Designing a minibinder for a FeoB helical domain

A tryptophan on one of the target's helices is the landmark of this site, with a proline, a tyrosine and two positively charged arginines nearby. The target is a FeoB cytosolic helical domain-containing protein from Methanothrix, possibly just one domain of it, and the binder is a helical miniprotein of 69 residues. Every structure and outcome here is computed, with nothing measured in a laboratory.

Target sequence: MPFIPAAASCGVLRLKINKVEEVIKECTALNGKYPKRWLAIKMLEGDERVMEQTRADLSSSQLAKILCIIKAGEAAIK

Starting binder: SSVADLRKELANVKSLVKKGELFEAFNRAERALDDLLDIVEESDSEDARRLFNEAMGVRAVIMPLIPPQ

This is the structural model for those sequences.
């Protein structure tokens, strides 16, 4: 079966994106500032600018959940 | 949605990008990708795989265009 790296990677990554997006949905302070799924993807990519710009809008609990998901995703792709 | 419907939707996404409506373009591209992944997993359709790759490319174009905040 030919490798379809975008589709296969997207399936695994989509589970992580969904988890981060659910945390973002809980954060009303972020409503309307970004597409929520875009933000989830940028956070999983490790975009430091995006993380810094949104840190003040996230509760400590929300930030901890997101960082945990990012850490688990890094281990999976390594 | 069918592959034909999703091809039309992707053309709409590209039009939105040209108009600068990046948030809606991104949201529609993401929905199309979700639907296409389901079709690819269900049917192993070559048409769906090709369109999925095209949609991934469109999303990759949109991602850096959304302004840093």
């Amino acid at each position: 079966m030919p490798f379809i790296p975008a589709a296969a990677s997207c399936g695994v990554l989509r589970l992580k994106i969904n988890k981060v997006e659910e945390v973002i949905k809980e954060c009303t302070a972020l409503n309307g500032k970004y597409p929520k799924r875009w933000l989830a993807i940028k956070m999983l990519e490790g975009d430091e600018r995006v993380m810094e710009q949104t840190r003040a809008d996230l509760s400590s609990s929300q930030l901890a959940k997101i960082l945990c998901i990012i850490k688990a995703g890094e281990a999976a792709i390594k | 949605s069918s592959v034909a419907d999703l091809r039309k939707e992707l053309a709409n996404v590209k039009s939105l990008v040209k108009k600068g409506e990046l948030f809606e373009a991104f949201n529609r591209a993401e929905r199309a990708l979700d639907d296409l992944l389901d079709i690819v997993e269900e049917s192993d359709s070559e048409d769906a795989r090709r369109l999925f790759n095209e949609a991934m490319g469109v999303r990759a174009v949109i991602m850096p265009l959304i302004p840093p905040q």

Each variant makes one or two swaps in the working design, the best binder so far, and is compared with it.

What happens with threonine in place of Phe26 and serine in place of Asp34 on the binder's second helix?

Prediction: The pair is expected to hurt. Phe26 lies against the target's Pro35, Arg37 and Trp38, while Asp34 forms a salt bridge with its Arg14. The variant has no reliable binding pose. Lost aromatic surface, lost charge or both could be responsible, and the starting design stays.

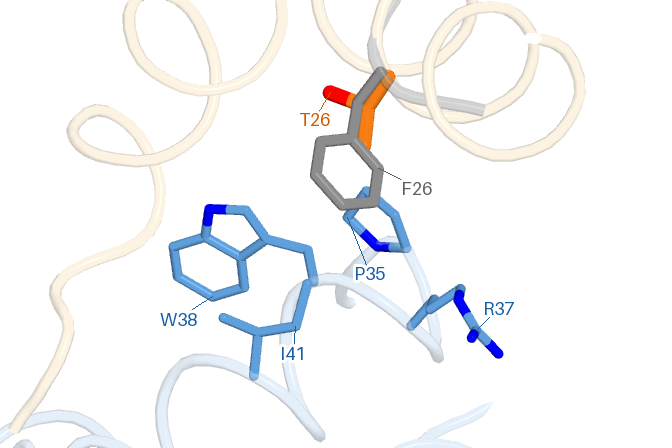
Threonine in place of Phe26, overlaid on the earlier pose by target Pro35, Arg37 and Trp38, with the old side chain gray, the new one orange and target residues blue. Dashes in these pictures mark polar contacts in a single prediction; the text counts only contacts that most of the models share.

How does the binder fare with leucine in place of Phe23 and valine in place of Phe26?

Prediction: These swaps are expected to hurt. Phe23 rests on the target's loop of Lys33, Tyr34 and Pro35, beside the patch that Phe26 covers. Both replacements are hydrophobic, yet the variant cannot be placed with confidence, suggesting that size or ring shape matters at one or both positions.

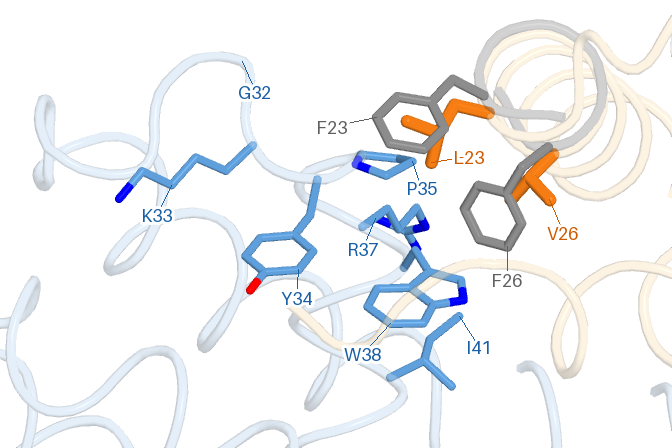
Leucine in place of Phe23 and valine in place of Phe26, overlaid on the earlier pose near target Tyr34, Pro35 and Trp38.

What about leucine in place of both Glu30 and Met63?

Prediction: This is expected to hurt. Glu30, on the second helix, pairs with the target's Arg37. Met63, on the third, nestles against target Trp38, Ile41 and Lys42 and shares a backbone hydrogen bond with Trp38. No dependable pose emerges. Leucine lacks both glutamate's charge and methionine's flexible reach, and either could matter.

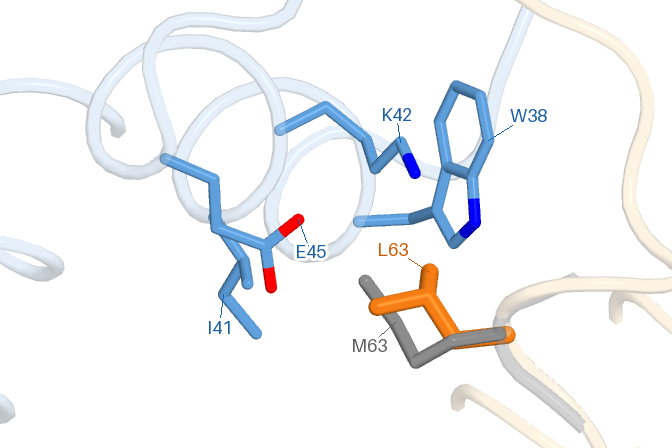
Leucine in place of Met63, overlaid on the earlier pose beside target Trp38, Ile41 and Lys42.

What does tyrosine in place of Phe52 do?

Prediction: It is expected to make little difference. Phe52, on the third helix, touches the target's Cys10, whereas the tyrosine makes no lasting contact. That touch appears to contribute little, and the working design keeps its phenylalanine.

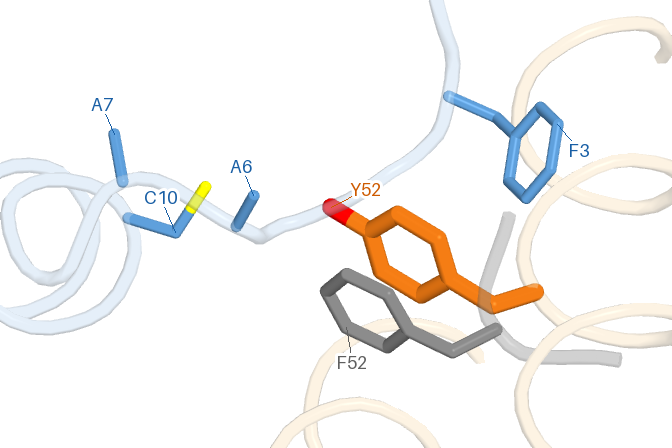
Tyrosine in place of Phe52, near target Ala7 and Cys10.

And glutamate in place of Pro68, at the end of the third helix?

Prediction: The swap is expected to help. The proline only grazes the target's Gln53, and the glutamate has no steady partner. Nearby, however, binder Ile66 gains contact with target Tyr34 and binder Pro67 with target Trp38, while binder Gln69 leaves Tyr34. Removing a rigid proline may let the tail settle differently. Glu68 joins the working design.

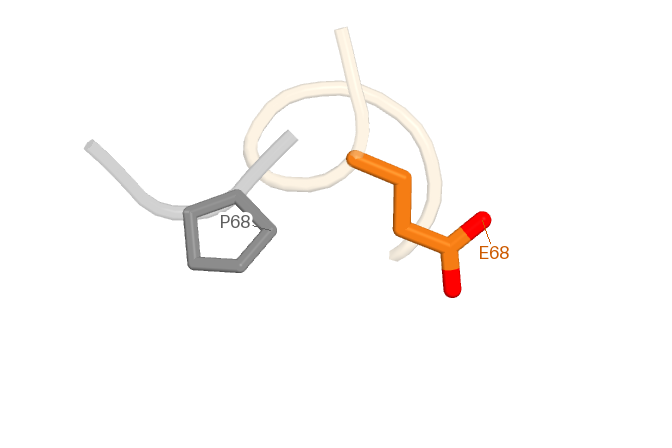
Glutamate in place of Pro68, with the old binder overlaid on the new pose and no target residue close enough to draw.

What follows from leucine in place of Phe23 with methionine in place of Phe26?

Prediction: Together they are expected to hurt badly. In the working design, Phe23 covers target Tyr34 and Pro35, and Phe26 spans Pro35, Arg37, Trp38 and Ile41. The variant has no trustworthy pose. Methionine is longer than the valine tried earlier, but it too lacks a broad, flat face. The shared leucine could also explain both results.

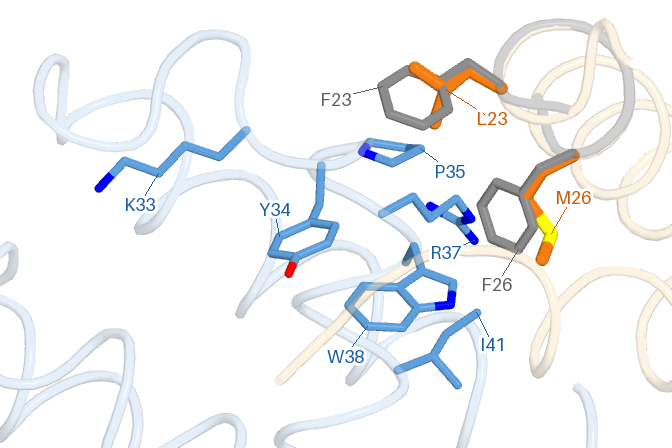
Leucine in place of Phe23 and methionine in place of Phe26, overlaid on the earlier pose near target Tyr34, Pro35 and Trp38.

What is the effect of tryptophan in place of Asp34?

Prediction: It is expected to hurt a great deal. The salt bridge to the target's Arg14 becomes impossible, and no convincing pose remains. Tryptophan can stack on arginine in other settings, but this spot seems to prefer a negative charge.

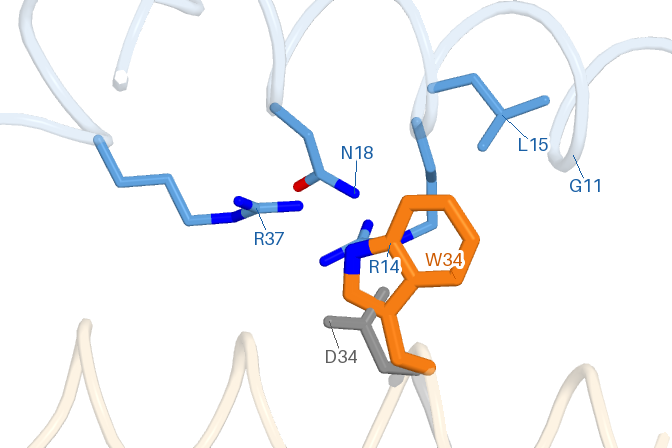
Tryptophan in place of Asp34, overlaid on the earlier pose by target Gly11, Arg14 and Arg37.

How does tyrosine in place of Met63 compare?

Prediction: This swap is expected to hurt severely. Methionine fits against target Trp38, Ile41 and Lys42, whereas the tyrosine variant finds no reliable placement. A wide, stiff ring probably cannot follow the contour that a slender chain does.

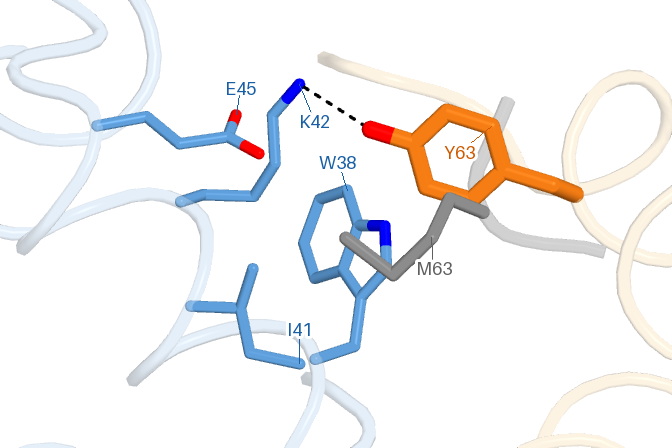
Tyrosine in place of Met63, with target Trp38, Ile41, Lys42 and Glu45.

What happens with arginine in place of Ile66?

Prediction: The change is expected to hurt greatly. Ile66, late in the third helix, sits on the target's Tyr34, Pro35 and Trp38. With arginine the pose is uncertain, plausibly because a long, charged side chain suits this cluster of rings poorly.

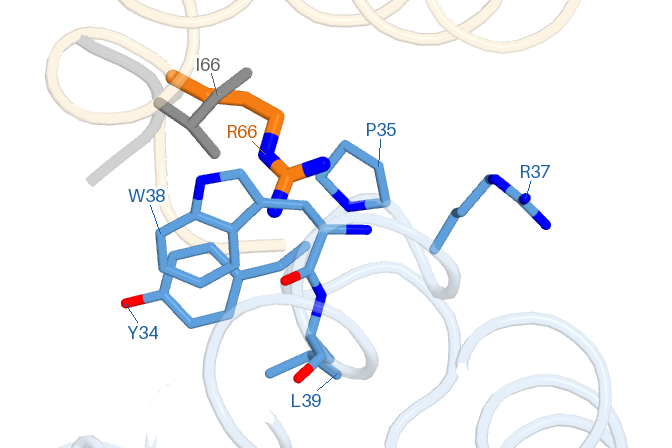
Arginine in place of Ile66, overlaid on the earlier pose against target Tyr34, Pro35 and Trp38.

What about valine in place of Phe23 and aspartate in place of Glu30?

Prediction: The combination is expected to hurt sharply. Phe23 covers target Tyr34 and Pro35, and Glu30 here bridges to both target Arg14 and Arg37. The variant yields no dependable pose. Aspartate keeps the charge but is one carbon shorter, and valine is much smaller than phenylalanine, so either may fall short of its partners.

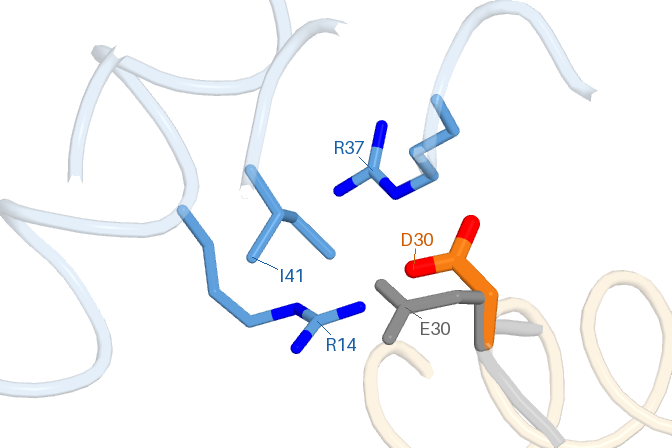
Aspartate in place of Glu30, overlaid on the earlier pose near target Arg14 and Arg37.

How does the binder fare with glutamate in place of Asp44 and tyrosine in place of Phe52?

Prediction: This pair is expected to help greatly. Loop position 44 has no steady target contact before or after, and Tyr52 touches target Cys10 as phenylalanine does. The differences gather around the target's Arg14. It gains salt bridges with binder Asp38 and Glu41 and a backbone hydrogen bond with Asp34, loses its bridge to Glu30, and is no longer close to the binder's like-charged Arg59.

Better charge pairing may explain the gain, though how these swaps produce it is unclear. Tyrosine alone was neutral in an earlier background, and neither swap can take sole credit. Both enter the working design.

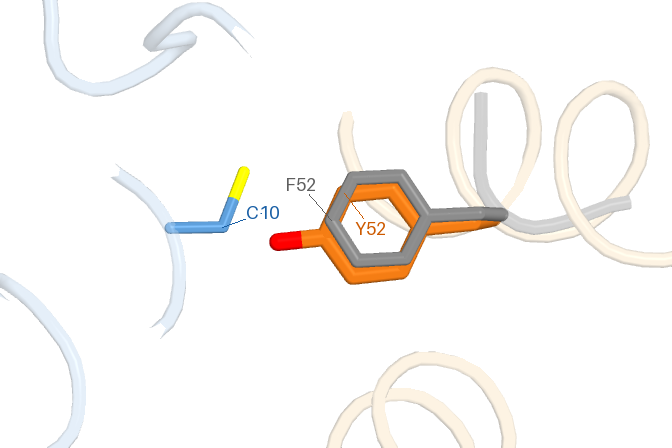
Tyrosine in place of Phe52, beside target Cys10.

What does glutamate in place of Met63 do?

Prediction: It is expected to hurt badly. The methionine's fit against target Trp38, Ile41 and Lys42 gives way to an uncertain pose. Although Lys42 offers a positive charge, burying an acid beside tryptophan and isoleucine is probably costly. Together with the tyrosine result, this suggests a need for both slenderness and nonpolar character.

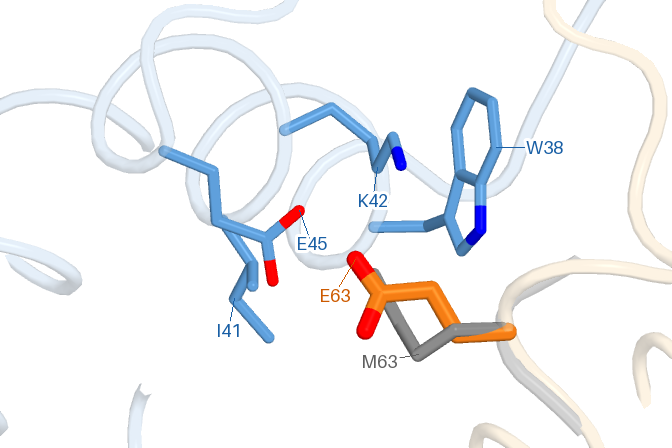
Glutamate in place of Met63, overlaid on the earlier pose near target Trp38, Ile41 and Lys42.

And aspartate in place of Glu30 with asparagine in place of Asp34?

Prediction: These swaps are expected to hurt substantially. Glu30 pairs with target Arg37 and Asp34 with target Arg14, and the variant has no credible pose. One swap keeps charge but shortens reach, while the other keeps shape but removes charge. Their effects cannot be separated.

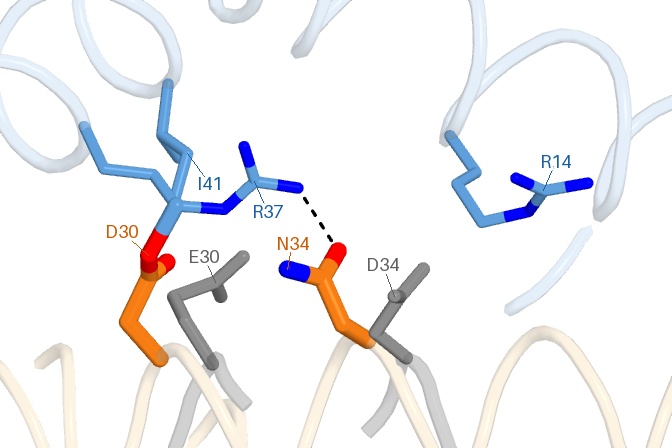
Aspartate in place of Glu30 and asparagine in place of Asp34, with target Arg14 and Arg37.

What is the effect of valine in place of Tyr52?

Prediction: The swap is expected neither to help nor to hurt. Valine only brushes the target's Cys10, which tyrosine rests against, so a ring seems dispensable here. The working design retains Tyr52.

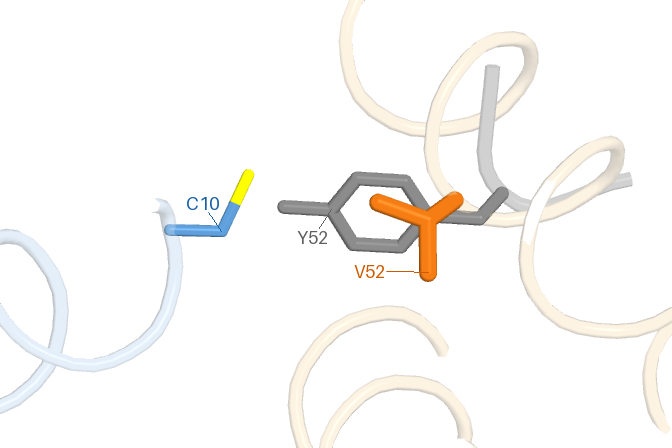
Valine in place of Tyr52, near target Cys10.

What follows from lysine in place of Glu21 and aspartate in place of Glu44?

Prediction: Little change is expected. Both positions lie in binder loops and make no lasting target contact in either form, which may be why even a charge reversal is tolerated. The result also casts doubt on Glu44 being essential. Neither swap is kept.

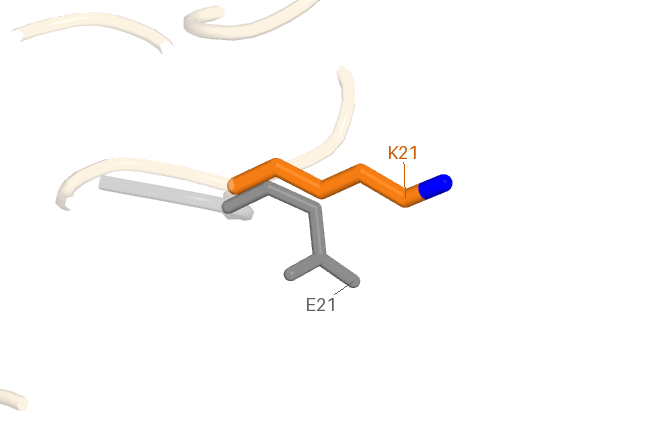
Lysine in place of Glu21, with no target residue close enough to draw.

How do glutamate in place of Arg59 and phenylalanine in place of Pro67 compare?

Prediction: They are expected to hurt a great deal. On the third helix, Arg59 leans on target Ile41, which glutamate scarcely reaches. Pro67 touches target Trp38, and phenylalanine extends that to Tyr34, Arg49, Val50 and Gln53. Binder Ile66 also picks up target Pro35.

Meanwhile the target's Arg14 regains Glu30 but loses its bridge to Asp38, its backbone hydrogen bond with Asp34 and its contact with Leu37. Extra packing at one end may come at the expense of the other, though neither swap is tested alone.

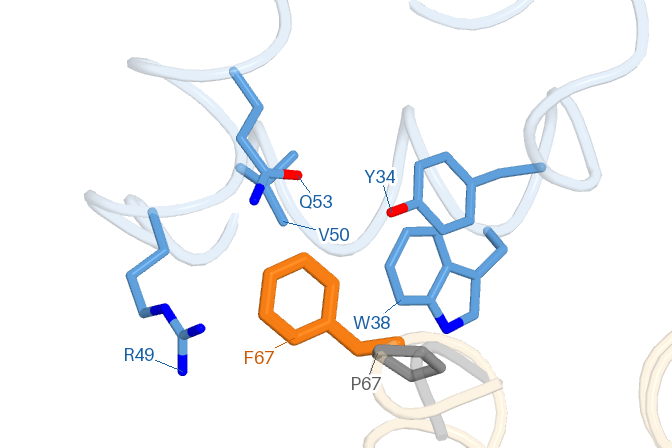
Phenylalanine in place of Pro67, among target Tyr34, Trp38, Arg49, Val50 and Gln53.

What happens with isoleucine in place of Asp34?

Prediction: This is expected to hurt severely. Aspartate holds the target's Arg14 through a salt bridge and a backbone hydrogen bond, and with isoleucine no reliable pose forms. Every replacement tried here removes the negative charge, making that the likeliest common cause.

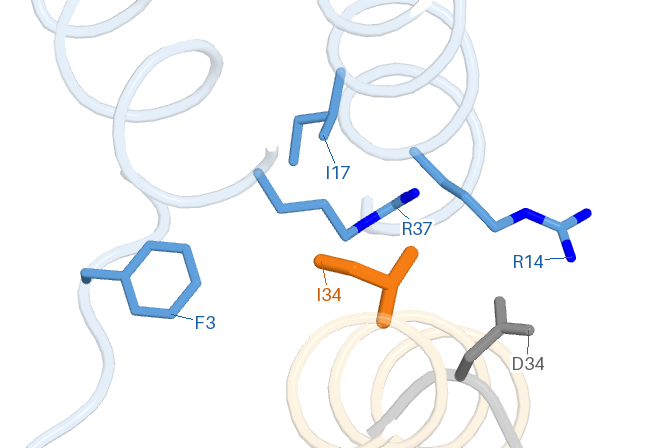
Isoleucine in place of Asp34, with target Arg14, Ile17 and Arg37.

What about isoleucine in place of Leu22 and aspartate in place of Glu44?

Prediction: The two are expected to help. Neither position steadily touches the target, before or after. Binder Ile66 gains target Pro35 and binder Pro67 gains target Tyr34, while Phe23 loses Tyr34. Position 22 adjoins Phe23 on the second helix, so a subtle repacking is possible, but the contacts do not establish a cause. Both swaps are kept.

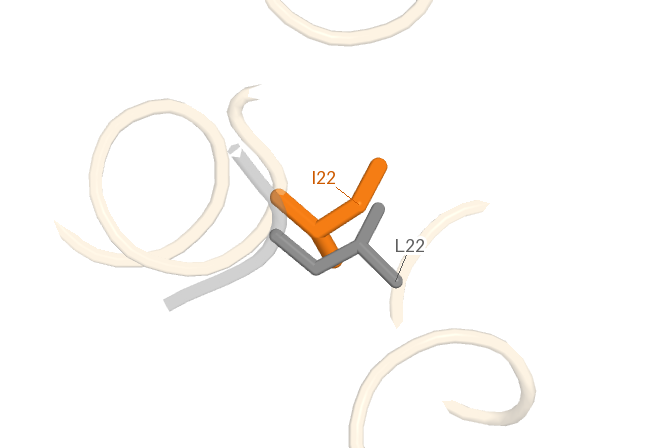
Isoleucine in place of Leu22, with no target residue close enough to draw.

This variant is the best overall, with a confidently modelled interface and predicted binding far better than the start's. It carries Ile22, Tyr52 and Glu68, with position 44 back to aspartate.

Final binder: SSVADLRKELANVKSLVKKGEIFEAFNRAERALDDLLDIVEESDSEDARRLYNEAMGVRAVIMPLIPEQ

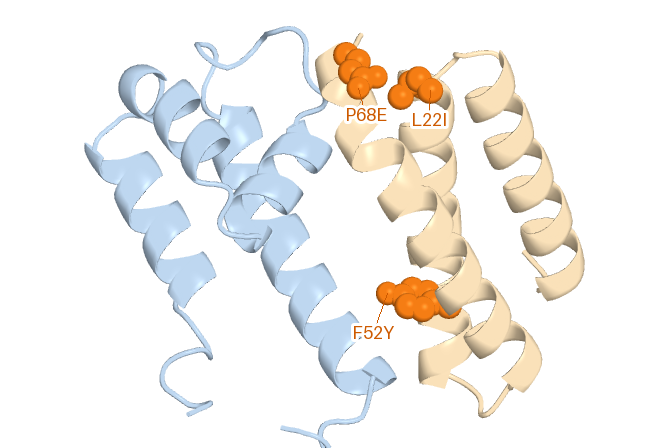
The final complex, with the target pale blue, the binder pale orange and side chains that differ from the start as orange spheres.

What does this target want from a binder? The predictions favor hydrophobic cover for its Tyr34, Pro35, Trp38 and Ile41: a slender methionine at binder position 63, a nonpolar isoleucine at 66 and phenylalanines at 23 and 26, though those rings were only replaced in paired swaps. They also favor acids facing the target's arginines, most clearly Asp34 at Arg14, joined in the model by Asp38 and Glu41, with Glu30 reaching Arg37.

The changes to avoid are removing the charge at 34, placing a bulky ring or an acid at 63, putting arginine at 66, and probably shrinking the phenylalanines or Glu30. Position 52 tolerates several side chains. The predicted gains come from keeping the central contacts intact while varying residues at the rim of the interface or outside it.